# Mutating an antibody Fv against a cystatin domain protein

The target, a cystatin domain-containing protein from Fistulifera solaris: MVGGFSEIEKPEENPMLQGVTEYVQTQLPLQNQRYSFDSKKASELHLRVVQSFQQVVAGMNYRILYAVENTEGKLKGAFKVQVYDRFGDVSVTTWDDEVSVSEVSNILAGQSKLSSTDFKG

The starting Fv, each chain numbered sequentially: VH: QVQLVQSGPEVKKPGASVKVSCKASGYNFLRHYISWVRQAPGQGLEWLGWINPFQGMTNYAQKFQGRVTMTTDTSTSTASMELRSLRSDDTAVYYCARLSRAFTPVPGRSSSAFFDPWGQGTLVTVSS VL: DIQMTQSPVSLSASVGDRVTITCRASQSIDDRLNWYQQKPGRAPKLLIYYADILHTGGPSRFSGRGSETEFSLTISSLQPEDFATYYCQQYYDLPFTFGQGTKLEIK

Predicted starting complex, target first:
Amino acid sequence: MVGGFSEIEKPEENPMLQGVTEYVQTQLPLQNQRYSFDSKKASELHLRVVQSFQQVVAGMNYRILYAVENTEGKLKGAFKVQVYDRFGDVSVTTWDDEVSVSEVSNILAGQSKLSSTDFKG
Amino acid sequence: QVQLVQSGPEVKKPGASVKVSCKASGYNFLRHYISWVRQAPGQGLEWLGWINPFQGMTNYAQKFQGRVTMTTDTSTSTASMELRSLRSDDTAVYYCARLSRAFTPVPGRSSSAFFDPWGQGTLVTVSS
Amino acid sequence: DIQMTQSPVSLSASVGDRVTITCRASQSIDDRLNWYQQKPGRAPKLLIYYADILHTGGPSRFSGRGSETEFSLTISSLQPEDFATYYCQQYYDLPFTFGQGTKLEIK
């Protein structure tokens, strides 16, 4: 086994993930059907990185669990992505909406954690 | 305003080493790779490699592997490139450049990547 | 490595002329192509990114087109400040590579 995923500590403080998150934010109303239905309301949603993994390739693969919050900080949804960052040439390779708000709340409360194999690759 | 300011010109003999520095300002230094690109007199542009200031990860072009070392000092927002075992054909202007990105709101289109800004360049002359 | 071949290597033209410079990649790079302008004694300056998007503040007389292996930069009406060397650059794969340059000179 070569080039596995390793967990990113303090993913909310990672400047590379901050850049990736800005990109995902622009794509969310355009490509994620769950949040594309009302594009104006999608601009009122913010992404919070809950957990993330990275894999060194020619660039970086990220597996990211996002919480979707409104402007008041309320959890409105959650999803997983795999993102390929080819040194600033960023694309989402997989969207996975099979994550509930309660699952994210459990992770934030320290009651559970994902592993890198919980992502669709 | 975003700026990259490089150290001054260098004159070296074959076999020596040179270290060129690049001080960044006006942006979050940890958010962007710094690339090094050189240009021999009257010639085109050649990418040497880059460094990720956040993690210290580097990628060097194969031609320079083993001769080049790139480092950063995050406390001073400074990138440095050292080229060892200099030869006369290493005479060139050496540029640092920030790897930047821009987003387009087109479904499925990746973000873009380009060099902006560039430093002013550092002439390194290697002569016996 | 992905080789980028520009043509012509040099070009003489008059103010007001329409000029087209081409760039060919040795393999498909989708549309991951940038154009830079460089004046003597100066650093290169980004002109066009993503094959066809004019960088902020660039003159509208510049346009880019192409995809996969064939790309071009067009200046619709050449101005005195456009005499420079132009470089294409791919960012599809490492190492990043540049075309050899096209020097645009006053006729």

The site combines a helical stretch of the target, Pro15 to Gln31, with two strands, Asp85 to Ser91, that turn at Gly88. The heavy chain's CDR-H3 reaches both, while the light chain meets the strands. All structures and binding effects here are model predictions, not experimental findings. Each mutant is compared with the baseline, the best design so far.

## Light Arg32 to Pro

I read light Arg32 to Pro as a large predicted loss for binding. This CDR-L1 arginine forms a salt bridge with target Asp89, despite the like charge of target Arg86 nearby. The mutant cannot be placed reliably, perhaps because proline removes the bridge and constrains the loop.

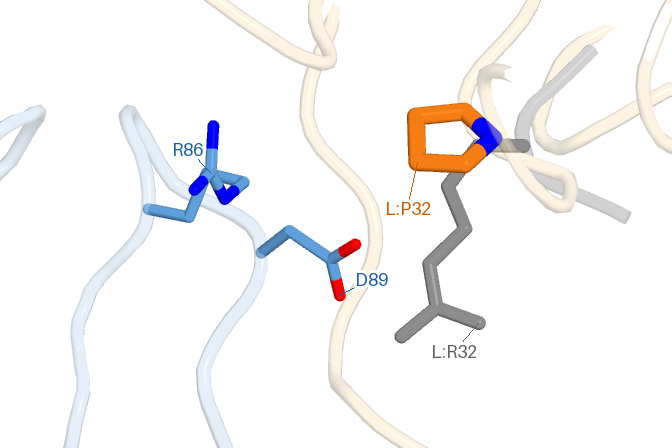
Light Arg32 to Pro, with the old side chain gray, the new one orange, and target Arg86 and Asp89 blue. Here and below, any dashes link polar atoms that lie close in one sampled model; a bond that most other predictions lack is treated as absent in the text.

## Heavy Val106 to Thr, light Tyr91 to Phe

With heavy Val106 to Thr and light Tyr91 to Phe, the Fv should bind far less tightly, by prediction. Val106 in CDR-H3 grazes target Gln27 and Leu30, and Tyr91 in CDR-L3 rests against target Asp89. One gains a hydroxyl and the other loses one, but no dependable pose emerges to show which matters.

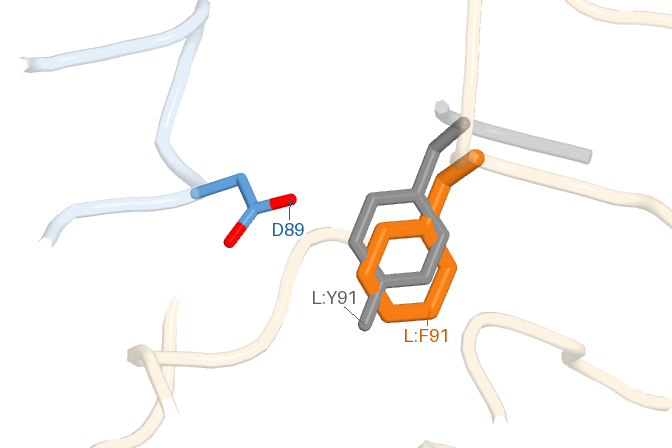
Light Tyr91 to Phe beside target Asp89.

## Heavy Arg101 to Leu, light Leu94 to Trp

Substituting heavy Arg101 to Leu and light Leu94 to Trp reduces predicted affinity. In CDR-H3, leucine trades a salt bridge with target Asp85 for contact with target Gly88. In CDR-L3, tryptophan keeps target Phe87 and adds Ala58. The extra packing may not repay the lost charge pair, though either mutation could be responsible.

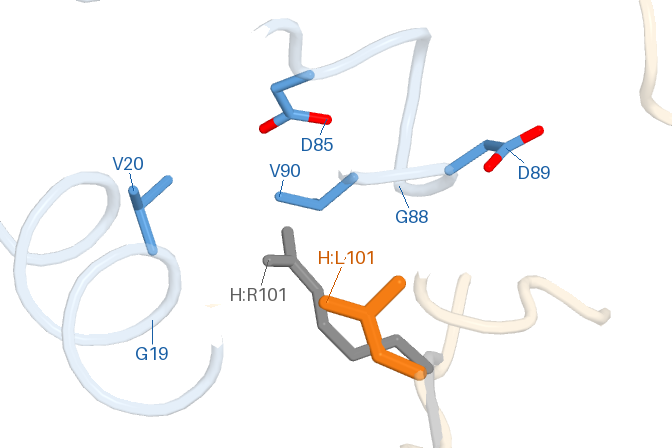
Heavy Arg101 to Leu near target Asp85 and Gly88.

## Heavy Ser111 to Ile

Heavy Ser111 to Ile against the baseline gives the baseline a large predicted advantage. This CDR-H3 serine lies against target Tyr23 and hydrogen-bonds to the backbone of target Gly88 and Val90. Isoleucine leaves the complex unresolved, and I suspect it is too bulky and nonpolar for this spot.

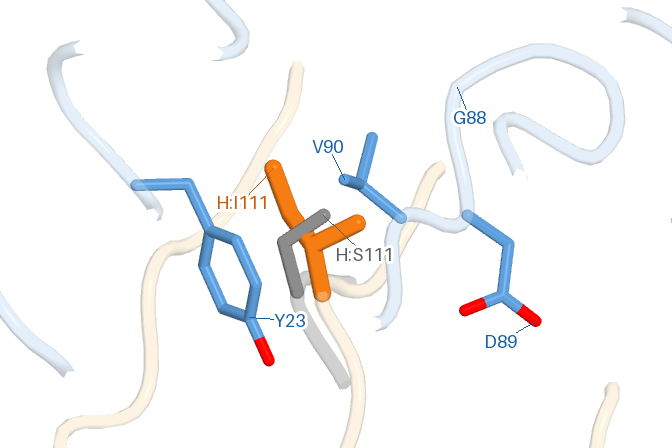
Heavy Ser111 to Ile among target Tyr23, Gly88 and Val90.

## Heavy Arg31 to Phe

Heavy Arg31 to Phe is predicted to strongly disfavor complex formation. From CDR-H1, the arginine touches target Pro15, hydrogen-bonds to its backbone and pairs with target Glu22. Phenylalanine offers no charge or side-chain donor, which may be why its pose is uncertain.

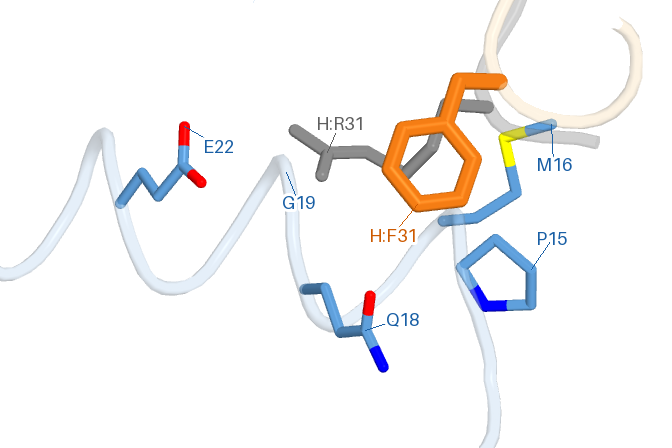
Heavy Arg31 to Phe near target Pro15 and Glu22.

## Heavy Ser110 to Gly

To my eye, heavy Ser110 to Gly is a major loss for modelled binding. The CDR-H3 serine hydrogen-bonds to target Asp89 and leans on target Ser91. Glycine removes the hydroxyl and probably loosens the loop, and no convincing pose remains.

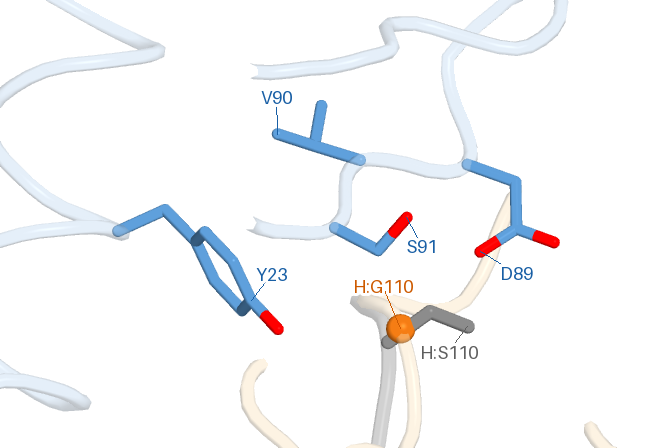
Heavy Ser110 to Gly beside target Asp89 and Ser91.

## Light Tyr92 to Lys

Following light Tyr92 to Lys, the Fv is expected to bind more tightly. Both residues hydrogen-bond to target Arg86 through the CDR-L3 backbone, so the contacts don't explain the gain. Lys92 joins the baseline.

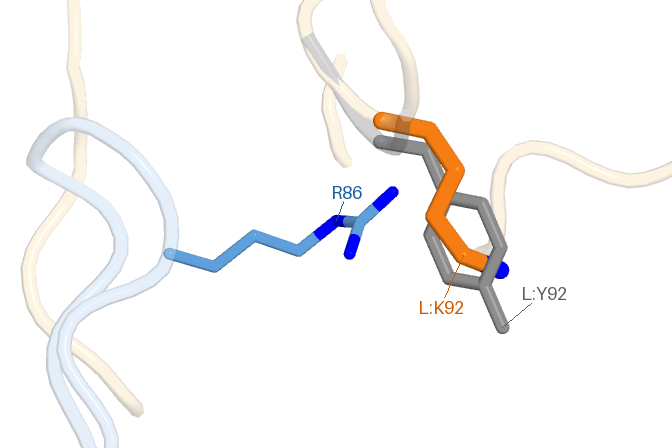
Light Tyr92 to Lys beside target Arg86.

## Heavy Arg31 to Asp

The heavy Arg31 to Asp substitution sharply reduces computed affinity. In this baseline the arginine contacts target Pro15 and Gln18 and still pairs with Glu22. Aspartate would face that glutamate with a like charge, and the mutant finds no trustworthy placement. Taken with phenylalanine, this suggests a need for a long, positive side chain.

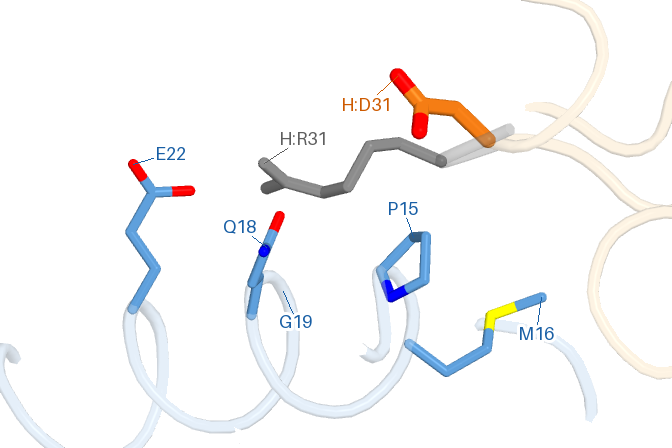
Heavy Arg31 to Asp near target Pro15, Gln18 and Glu22.

## Heavy Arg101 to Asn, heavy Gly108 to Gln

Set heavy Arg101 to Asn and heavy Gly108 to Gln against the baseline, and the prediction favors the baseline by far. Arg101 now only brushes the target, Asp85 included, whereas asparagine touches target Gly88 and hydrogen-bonds to its backbone. CDR-H3 position 108 skims target Gln27 and Gln31 either way. These contacts don't account for the drop, which could come from either mutation.

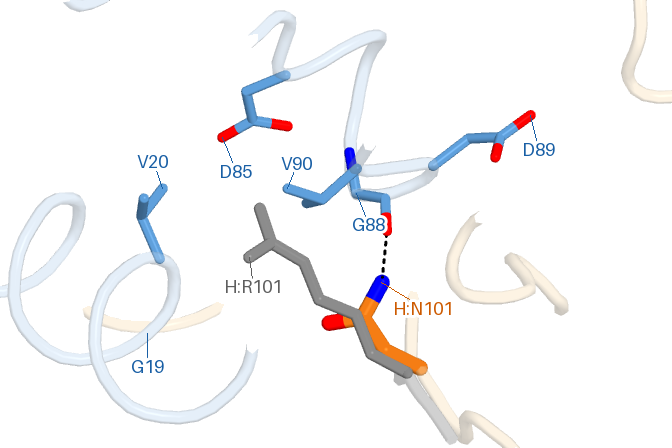
Heavy Arg101 to Asn near target Asp85 and Gly88.

## Heavy Pro105 to Val

Heavy Pro105 to Val likely disfavors the modelled complex, and strongly. The proline makes only glancing contact with target Leu30, yet the valine mutant has no reliable pose. I infer that the ring helps shape CDR-H3.

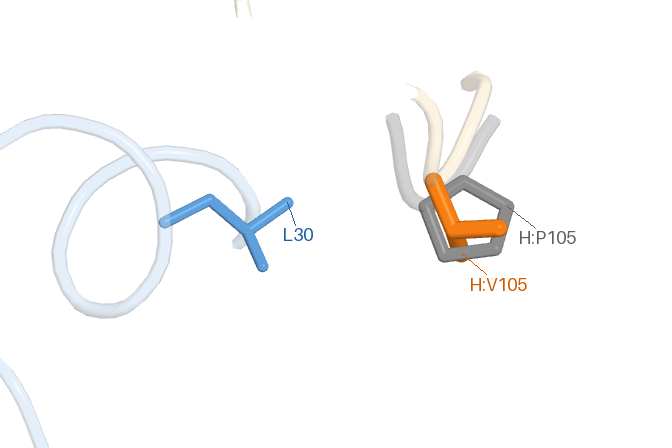
Heavy Pro105 to Val beside target Leu30.

## Heavy Gly108 to Pro

As I see it, heavy Gly108 to Pro is a severe predicted loss. Glycine sits lightly against target Gln27 and Gln31, and with proline the binding mode becomes uncertain. The loop may need backbone angles that glycine adopts easily, which would also fit the earlier mutant containing glutamine.

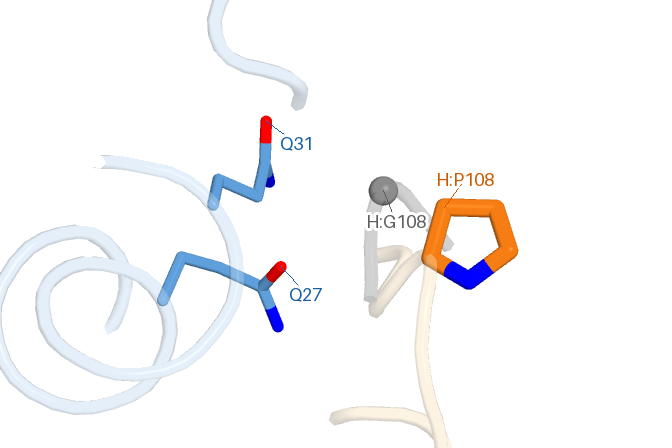
Heavy Gly108 to Pro, laid onto the earlier design's pose, near target Gln27 and Gln31.

## Heavy Phe115 to Leu, light Tyr91 to Arg

After heavy Phe115 to Leu and light Tyr91 to Arg, predicted binding is tighter. CDR-H3 position 115 has no persistent target contact before or after. Arg91 turns simple packing against target Asp89 into a salt bridge, while heavy Ser110 gains packing with Asp89 and light Phe96 with target Phe87. The charge pair is a plausible cause, but the mutations are not separated. Both enter the baseline.

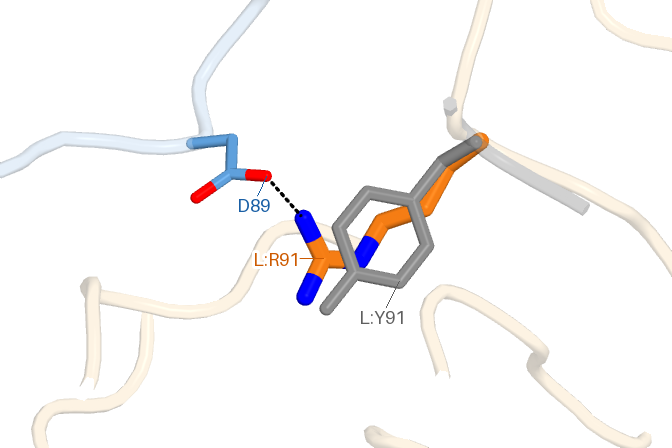
Light Tyr91 to Arg beside target Asp89.

## Heavy Pro107 to Ile, light Arg91 to Tyr

Substituting heavy Pro107 to Ile and light Arg91 to Tyr greatly reduces expected affinity. Isoleucine keeps proline's contact between CDR-H3 and target Leu30, but neighboring Gly108 loses a backbone hydrogen bond to target Gln27. Tyrosine touches target Asp89 without the salt bridge. Added heavy-chain packing around target Phe87 apparently fails to compensate, and both mutations may contribute.

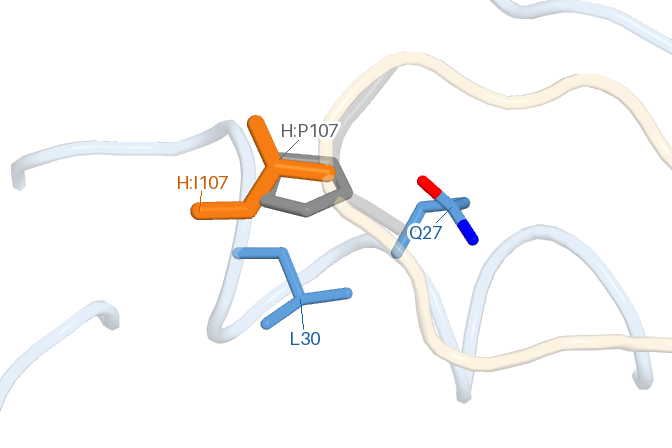
Heavy Pro107 to Ile near target Gln27 and Leu30.

## Heavy Ala113 to Ile

Between heavy Ala113 to Ile and the baseline, the predicted advantage goes to the mutant. The CDR-H3 alanine touches target Gly88, while isoleucine also reaches Asp89, presumably filling space over the turn. Heavy Tyr33 gains target Phe87, heavy Phe54 gains target Met16, and the heavy Val106 backbone hydrogen-bonds to target Gln27, although the recently added packing of heavy Ser110 and light Phe96 lapses. Ile113 is carried forward.

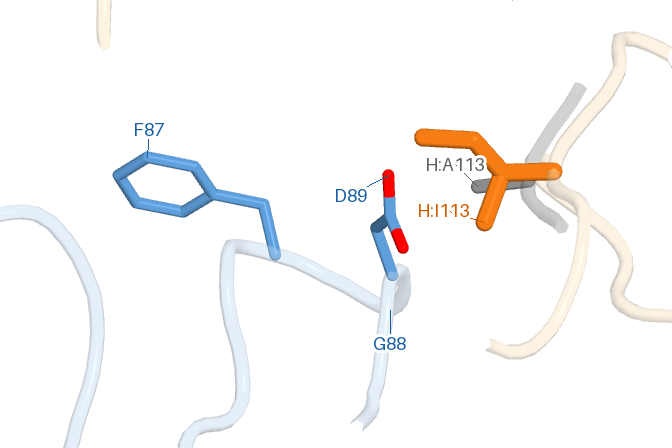
Heavy Ala113 to Ile beside target Phe87, Gly88 and Asp89.

## Heavy Ser111 to Asn

Heavy Ser111 to Asn is expected to disfavor complex formation. Asparagine keeps target Tyr23 and the hydrogen bonds to target Gly88 and Val90, and adds packing against Val90, so no lost contact explains it. Since isoleucine also loses ground here, size may matter alongside polarity.

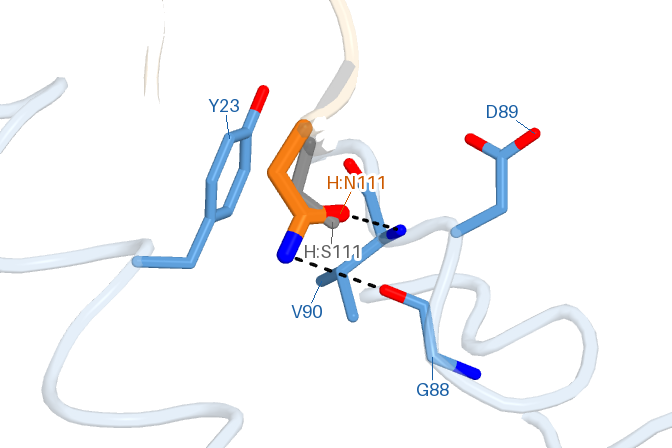
Heavy Ser111 to Asn among target Tyr23, Gly88 and Val90.

## Heavy Asn52 to Thr, heavy Pro107 to Asn

I take heavy Asn52 to Thr with heavy Pro107 to Asn as a loss for computed binding. CDR-H2 position 52 still grazes target Met16, and position 107 still meets target Leu30, but heavy Arg31 loses its hydrogen bond to the target Pro15 backbone. Removing proline may relax the loop, though it is never tested alone.

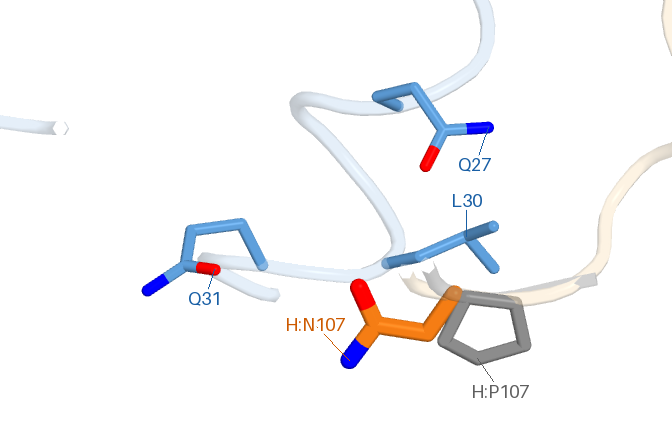
Heavy Pro107 to Asn near target Gln27, Leu30 and Gln31.

## The final design and what the target wants

The best design carries light Tyr91 to Arg, light Tyr92 to Lys, heavy Ala113 to Ile and heavy Phe115 to Leu. It is predicted to bind far better than the start, with a confidently modelled interface.

Its sequence: VH: QVQLVQSGPEVKKPGASVKVSCKASGYNFLRHYISWVRQAPGQGLEWLGWINPFQGMTNYAQKFQGRVTMTTDTSTSTASMELRSLRSDDTAVYYCARLSRAFTPVPGRSSSIFLDPWGQGTLVTVSS VL: DIQMTQSPVSLSASVGDRVTITCRASQSIDDRLNWYQQKPGRAPKLLIYYADILHTGGPSRFSGRGSETEFSLTISSLQPEDFATYYCQQRKDLPFTFGQGTKLEIK

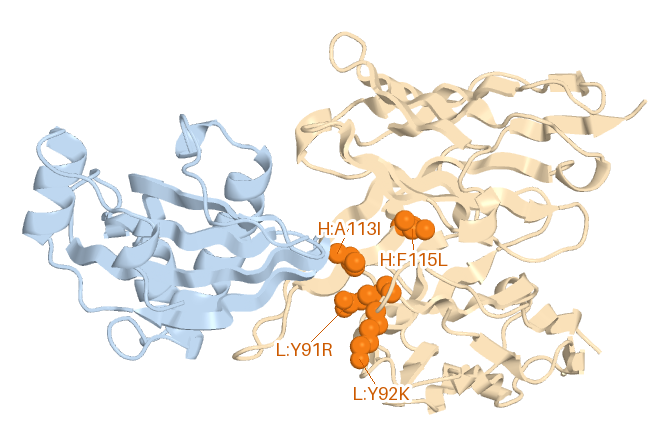
The final complex, with the target pale blue, the binder pale orange and side chains that differ from the start as orange spheres.

The predictions favor positive charge facing the target's acids: heavy Arg31 at Glu22, and light Arg32 and Arg91 at Asp89. Light Asp93 pairs with target Arg86, and lysine is preferred to tyrosine at light 92. Against the strands, the favored side chains are small hydroxyls at heavy 110 and 111 and a larger hydrophobe at heavy 113. Heavy Tyr33, heavy Trp50 and light Leu94 surround target Phe87, while heavy Phe54 and Phe103 cover the helical stretch.

The predictions argue against an aromatic or acid at heavy 31, proline at light 32, glycine at heavy 110 and added bulk at heavy 111. They also favor keeping heavy Pro105 and Gly108, probably for loop shape, and more tentatively heavy Arg101 and Pro107, which are changed only in double mutants.